Designing a minibinder for the phosphocarrier protein HPr

The target is the bacterial phosphocarrier protein HPr: MVKRRVDTLQRYNPVPISMLINTANSFACDIFVECGKNKVNAKNYDEMKRNLVTQYGHLLFYFNGVDEDDAGKKIEQMFLP

The starting binder is: SVARYKREIKRLHNADSYNGLSRLAKILVIRLHRATKNFGEDSKPAKDLKALALEAHQIVMHMPMP

Folding the sequences together gives this model.
């Protein structure tokens, strides 16, 4: 299992939620994202649209599966300038 | 001022202006980075700008892209 923390305000432009979900779905591993105490399945469009919050300025991603390292690197890159 | 930015965020959100709100979100982050560098992340200007930037980013992140 890989954990990656991203700063949501490091980029000037917000990452679109649809792009994040689509990227998550391109990997085989389980991907969960957490802000505060709320843990959301990053591959589930309804959960992400309803339950993902960014009010703390960071997100904590959890990757568990065969491609967890590749998924972690790709998702982390989405939040870099 | 904070009040001016809050009114503009609300106006652009009510108008469903993805491009306008994305531009405002970018401006707020630029100003946040400057305020953090100049006054520190714990300063009132940096804290105020961070709250505004988070509000704008949250809204844009959940808007459908044009």
């Amino acid at each position: 299992m890989v954990k990656r923390r991203v700063d949501t305000l490091q980029r000037y432009n917000p990452v679109p939620i649809s792009m994040l979900i689509n990227t998550a779905n391109s990997f085989a591993c389980d991907i969960f994202v957490e802000c505060g105490k709320n843990k959301v399945n990053a591959k589930n469009y309804d959960e992400m649209k309803r339950n993902l919050v960014t009010q703390y300025g960071h997100l904590l991603f959890y990757f568990n599966g065969v491609d967890e390292d590749d998924a972690g690197k790709k998702i982390e890159q989405m939040f870099l300038p | 001022s904070v009040a001016r930015y809050k009114r503009e965020i609300k106006r652009l959100h009510n108008a469903d202006s993805y491009n306008g709100l994305s531009r405002l979100a970018k401006i707020l982050v630029i100003r946040l980075h400057r305020a953090t560098k100049n006054f520190g992340e714990d300063s009132k200007p940096a804290k105020d700008l961070k709250a505004l930037a988070l509000e704008a980013h949250q809204i844009v992140m959940h808007m459908p892209m044009p």

All structures and binding effects described here are computed, not measured.

Q: In step 1, what does A53L+H57L+Q58M do to the starting binder?

A: Predicted affinity falls sharply, and the changes are dropped. In binder helix 3, Ala53 rests against target Leu9, His57 hydrogen-bonds to the target backbone at Tyr12 and Thr8, and Gln58 does so at Leu52 and Thr54. The variant cannot be placed reliably on the target. Its nonpolar side chains cannot replace those bonds, which may be why.

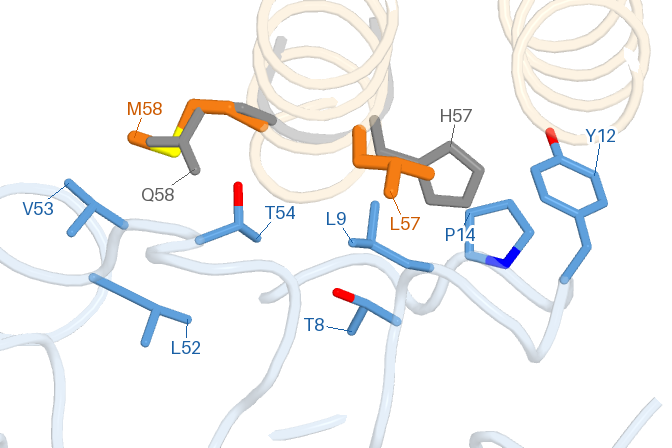
H57L and Q58M near target Thr8, Tyr12, Leu52 and Thr54, with old side chains gray, new ones orange and target residues blue. Only one of the repeated predictions is pictured each time, with dashes for its possible hydrogen bonds; the text counts only contacts that most of the models share.

Q: Step 2 makes A25H in binder helix 2. What follows?

A: Predicted affinity rises, making this the best design so far. Like the alanine, His25 lies against target Pro14, but it also hydrogen-bonds to the backbone of target Tyr12. Binder His57 meanwhile trades its bond to that backbone for one to target Thr54. The longer, polar side chain at 25 probably helps by reaching a backbone group that alanine cannot engage.

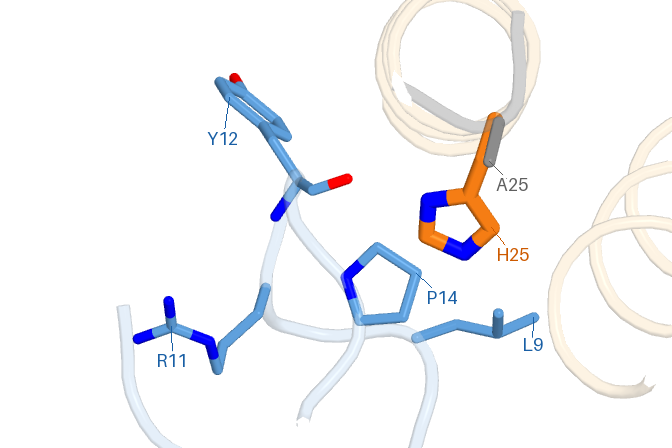
A25H beside target Tyr12 and Pro14.

Q: How does I30A+L32A fare in step 3?

A: It is far inferior by the score and is discarded. In binder helix 2, Ile30 leans on target Tyr12 and Leu32 grazes target Leu9. No trustworthy complex emerges with the alanines, perhaps because they offer too little nonpolar surface to this target loop.

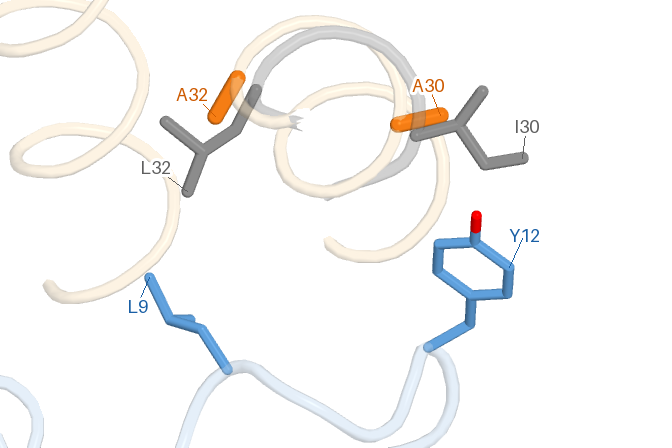
I30A and L32A with target Leu9 and Tyr12.

Q: What is the effect of K26M+I30L+H62E in step 4?

A: The predicted effect is strongly negative, so nothing is kept. Binder Lys26 and Ile30 both contact target Tyr12, while binder His62, in helix 3, touches target Lys49 and bonds to the backbone of target Leu52. Glutamate might seem to suit a nearby lysine, but the variant's placement is too uncertain to show new contacts or single out a cause.

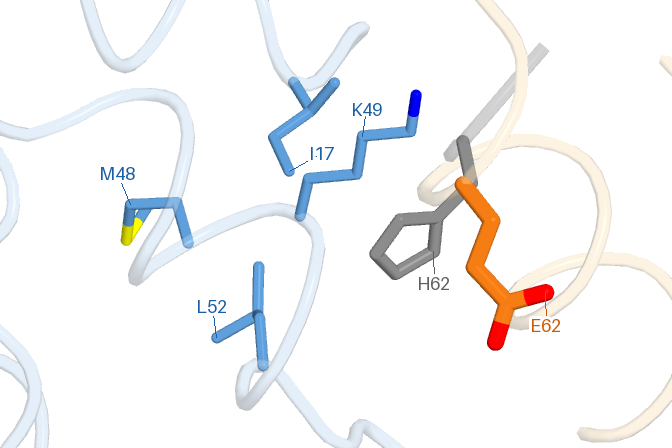
H62E near target Ile17, Lys49 and Leu52.

Q: Step 5 tries H33K+V60I+M61F. What happens?

A: Predicted affinity holds about level, and the A25H design stays. Binder Lys33 bonds to the target backbone at Gln10 instead of Leu9, and Ile60 meets target Pro14 as valine does. Binder Phe61 adds contact with target Leu20 and Thr54 but lacks Met61's backbone-to-backbone hydrogen bond with target Ile17. Gains and losses may cancel.

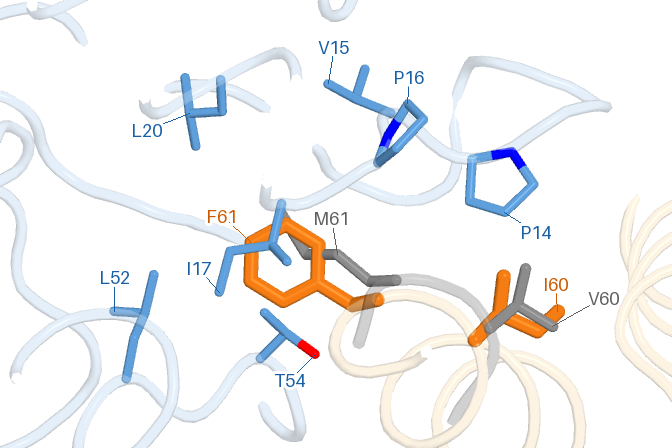
M61F and V60I among target Pro14, Ile17, Leu20 and Leu52.

Q: What comes of K26H+L54F+M61H in step 6?

A: Predicted affinity falls steeply, and the set is rejected. The original binder residues cover largely nonpolar surfaces: Lys26 on target Tyr12, Leu54 on target Leu9 and Gly57, and Met61 on target Ile17 and Leu52. Rigid rings may fit these places poorly, though there is no dependable model of the complex to confirm it.

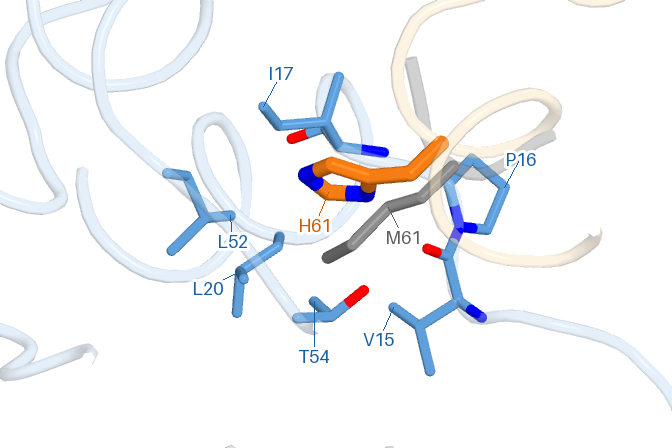
M61H, laid onto the earlier design's pose, near target Ile17, Leu20 and Leu52.

Q: Step 7 pairs H57Q+M61Q. How does it compare?

A: The pair is inferior by the score and is not kept. Binder Gln57 retains histidine's bond to target Thr54 and adds bonds to target Thr8, while leaving target Leu9. Binder Gln61 keeps the backbone bond with target Ile17 but loses target Leu52. A polar amide in that oily patch is a plausible cost.

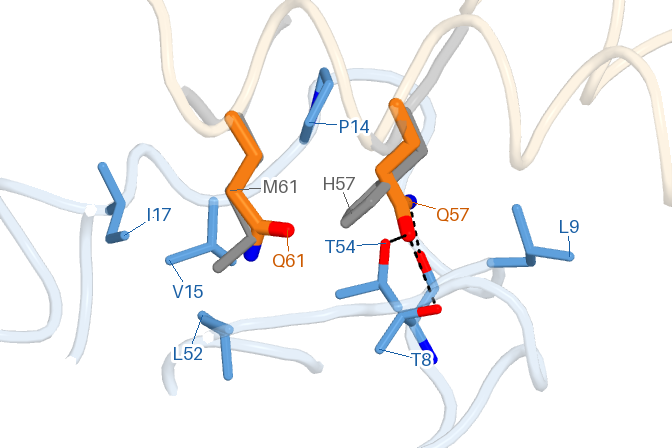
H57Q and M61Q with target Thr8, Ile17, Leu52 and Thr54.

Q: In step 8, what does K26R+L54R+H62R do?

A: Its predicted effect is heavily negative, and it is set aside. The arginines replace binder residues touching target Tyr12, Leu9 and Lys49, respectively, and no convincing binding arrangement remains. Charge beside the target's nonpolar Leu9, or repulsion from its Lys49, could contribute.

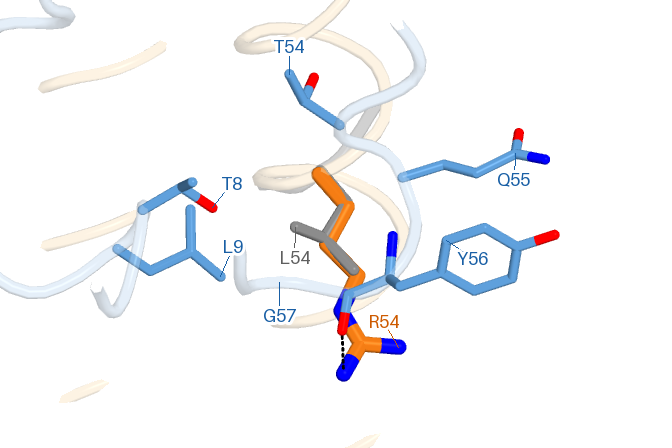
L54R near target Leu9, Gln55 and Gly57.

Q: Step 9 makes R4E+H57Q. What is the result?

A: This variant is superior by the score and becomes the best design so far. Binder position 4, in helix 1, has no lasting target contact before or after. Binder Gln57 again bonds to the side chain and backbone of target Thr8, which His57 only touches, and binder Leu32 and Lys50 settle against target Leu9. The new bonds are a likely benefit, and they hint that M61Q is the burden in step 7, but a contribution from R4E cannot be excluded.

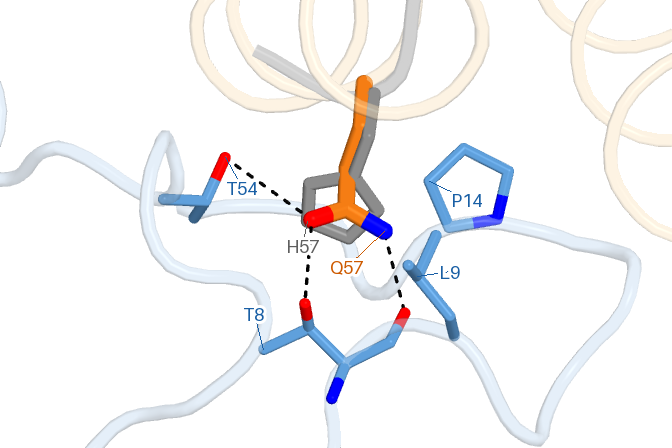
H57Q beside target Thr8, Leu9, Pro14 and Thr54.

Q: What follows from L54S+Q57H in step 10?

A: Predicted affinity falls, so binder Leu54 and Gln57 stay. Serine bonds to target Thr54 and the backbone of target Gly57, but gives up leucine's contact with target Leu9. Histidine forfeits the bonds to target Thr8. The new polar contacts apparently do not repay these losses.

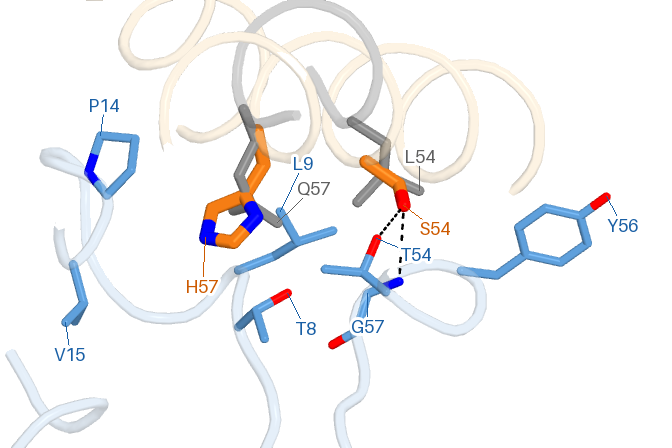
Q57H and L54S with target Thr8, Leu9, Thr54 and Gly57.

Q: How does step 11, V29I+H33R+H62L, turn out?

A: The predicted effect is roughly neutral, and the changes are not adopted. Binder Ile29 touches target Leu9 and Tyr12 just as valine does. Binder Arg33 bonds to target Tyr12 and the Gln10 backbone in place of the Leu9 backbone. Binder Leu62 stays against target Ile17 and Lys49 but loses histidine's hold on target Leu52.

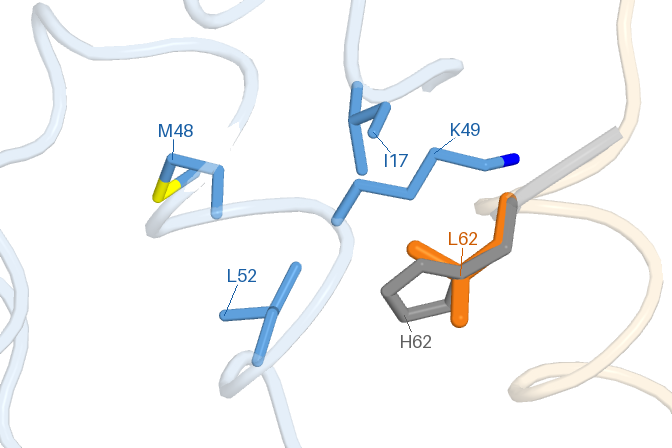
H62L near target Ile17, Lys49 and Leu52.

Q: Step 12 introduces K26R+K50Q+A53G. What happens?

A: By the score it is inferior, and it is dropped. Binder Arg26 keeps the contact with target Tyr12, but Gln50 only brushes target Leu9, where Lys50 sits more closely. Binder position 53 is marginal to that leucine either way. Looser packing, or glycine's tendency to destabilize a helix, may be responsible.

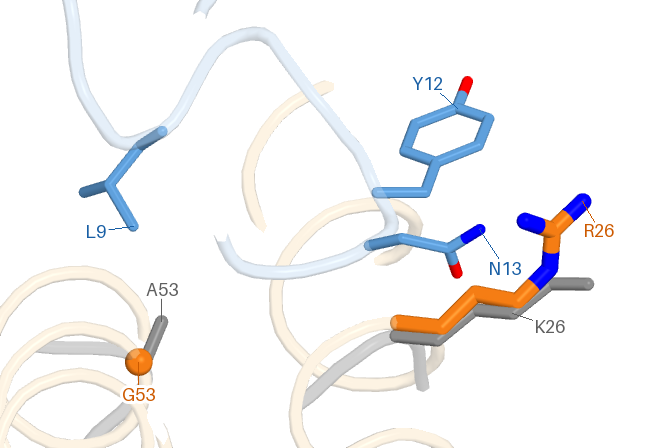
K26R and A53G with target Leu9, Tyr12 and Asn13.

Q: What does S22V do by itself in step 13?

A: Predicted affinity is essentially unchanged, so the step 9 design stands. Ser22, in binder helix 2, makes no persistent contact, and valine merely skims target Asn13 and Pro14, seemingly too lightly to matter here.

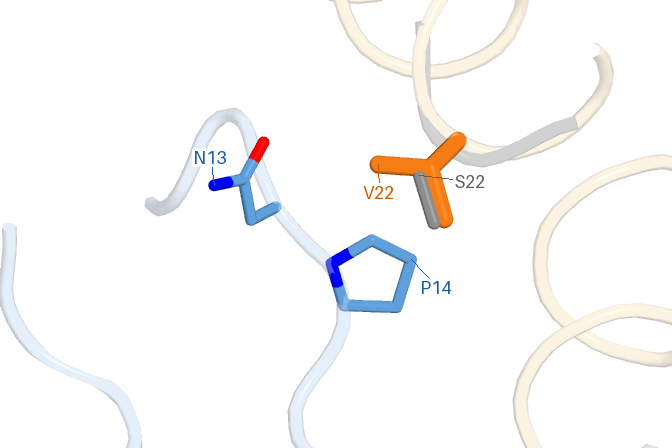
S22V beside target Asn13 and Pro14.

Q: And H62Y by itself, in step 14?

A: The predicted effect is negative, and tyrosine is not kept. Binder Tyr62 still touches target Ile17 and Lys49 and bonds to the backbone of target Leu52. It loses histidine's bond to the Lys49 backbone and its close fit against Leu52, suggesting that the larger ring suits this site less well.

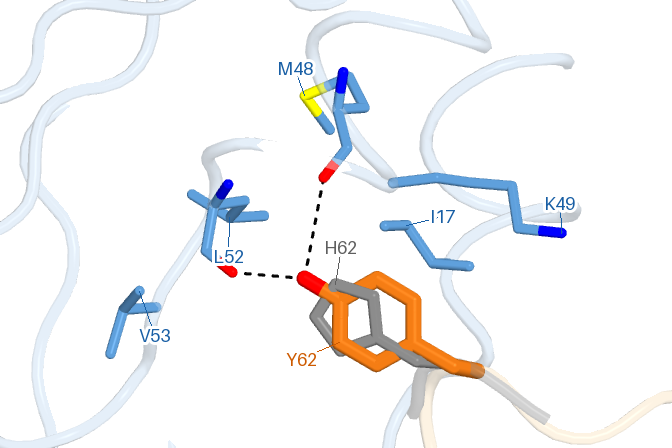
H62Y among target Ile17, Lys49 and Leu52.

Q: Step 15 combines S22V+V29I+H62L. How does it fare?

A: Predicted affinity rises, and all three changes carry forward. Binder Val22 lightly touches target Tyr12 and Asn13, while Ile29 and Leu62 behave as in step 11. Elsewhere, binder His25 gains contact with target Tyr12, and binder Gln57 with target Pro14. Each change has already appeared in a neutral step, so small packing gains may add up, or H33R may mask a benefit in step 11.

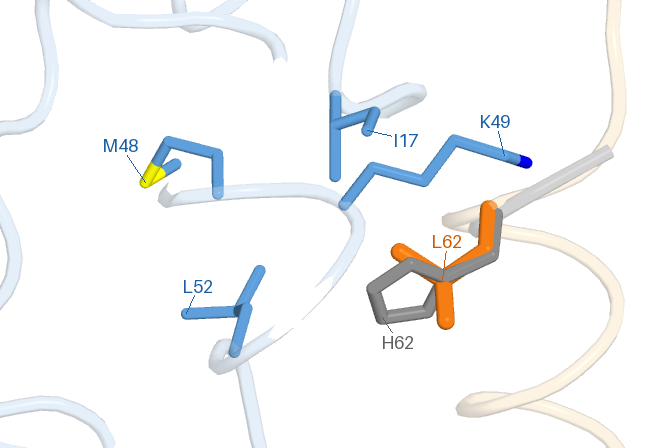
H62L with target Ile17, Met48, Lys49 and Leu52.

Q: What is the outcome of K26Y+L54T in step 16?

A: The pair is far inferior by the score and is discarded. Binder Tyr26 still meets target Tyr12, but binder Thr54 makes only glancing contacts where leucine lies against target Leu9, Gln55 and Gly57. Binder Gln58 also loses a bond to target Thr54. The shorter, branched threonine may unsettle helix 3, although the two changes are not tested apart.

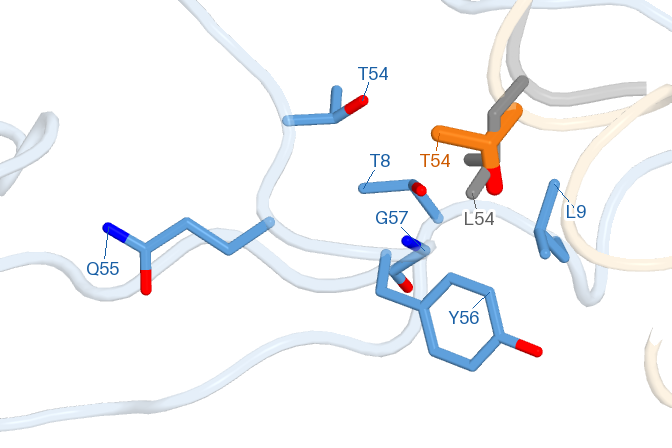
L54T near target Leu9, Thr54, Gln55 and Gly57.

Q: Step 17 tries K26R+T36I+M61F. What results?

A: Predicted affinity falls, and none of the changes is retained. Binder Arg26 stays on target Tyr12, and binder position 36 has no stable contact either way. As in step 5, Phe61 reaches target Leu20 but loses the backbone bond with target Ile17. This time binder Gln58 also releases the backbone of target Leu52, which may tip the balance.

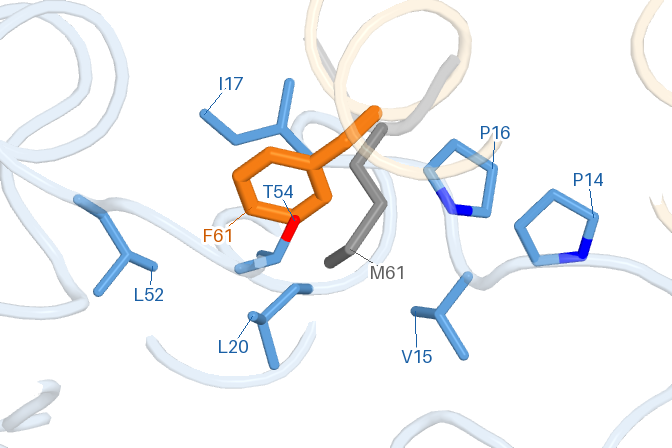
M61F among target Ile17, Leu20, Leu52 and Thr54.

Q: In step 18, what does Y18T+K50E+L62K do?

A: The predicted effect is strongly negative, and the set is dropped. Binder Thr18 loses tyrosine's faint touch on target Pro16, and Glu50 lies against target Tyr56 instead of Leu9. Binder Lys62 keeps none of leucine's contacts with target Ile17 and Lys49, possibly because the two lysines repel.

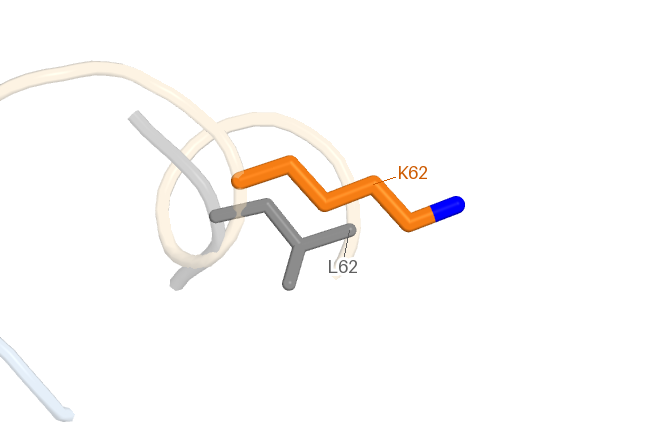
L62K, with the old binder laid onto the new pose and no target residue close enough to be drawn.

The best design overall comes from step 15. It carries R4E+S22V+A25H+V29I+H57Q+H62L and is far superior to the start by the score.

Its sequence is: SVAEYKREIKRLHNADSYNGLVRLHKILIIRLHRATKNFGEDSKPAKDLKALALEAQQIVMLMPMP

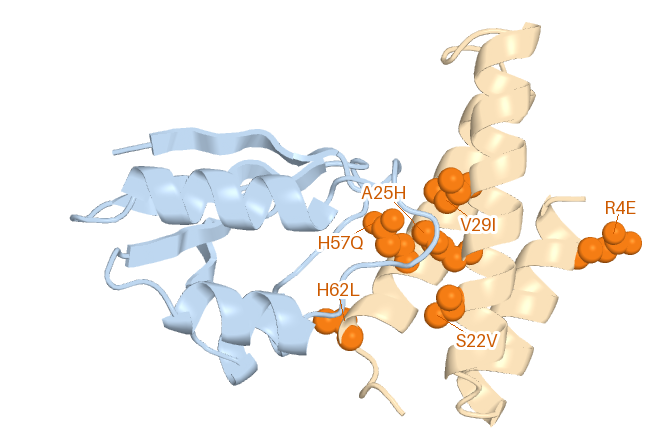
The whole final complex, with the target pale blue, the binder pale orange and side chains that differ from the start as orange spheres.

The predictions favor a binder whose helices 2 and 3 cover the target loop bearing Leu9, Tyr12 and Pro14. Binder Ile29, Leu32, Lys50 and Leu54 surround target Leu9, binder Lys26, Ile29 and Ile30 meet target Tyr12, and binder Val60 meets target Pro14. Aliphatic surface suits these places, including the long stem of lysine. Binder Met61 and Leu62 extend this nonpolar cover to target Ile17, where Met61 also makes a backbone hydrogen bond.

They also favor polar side chains that reach the target's backbone: binder His25 to target Tyr12, His33 to target Leu9, Gln57 to target Thr8, and Gln58 to target Leu52 and Thr54. Of these, only His25 shows its predicted benefit as a lone change.

The predictions disfavor tyrosine at binder position 62. The other warnings rest on combined changes, so the blame is less certain: avoid charge at binder position 62, polar side chains at 61, nonpolar ones at 57 and 58, and replacing Lys26, Ile30 or Leu54.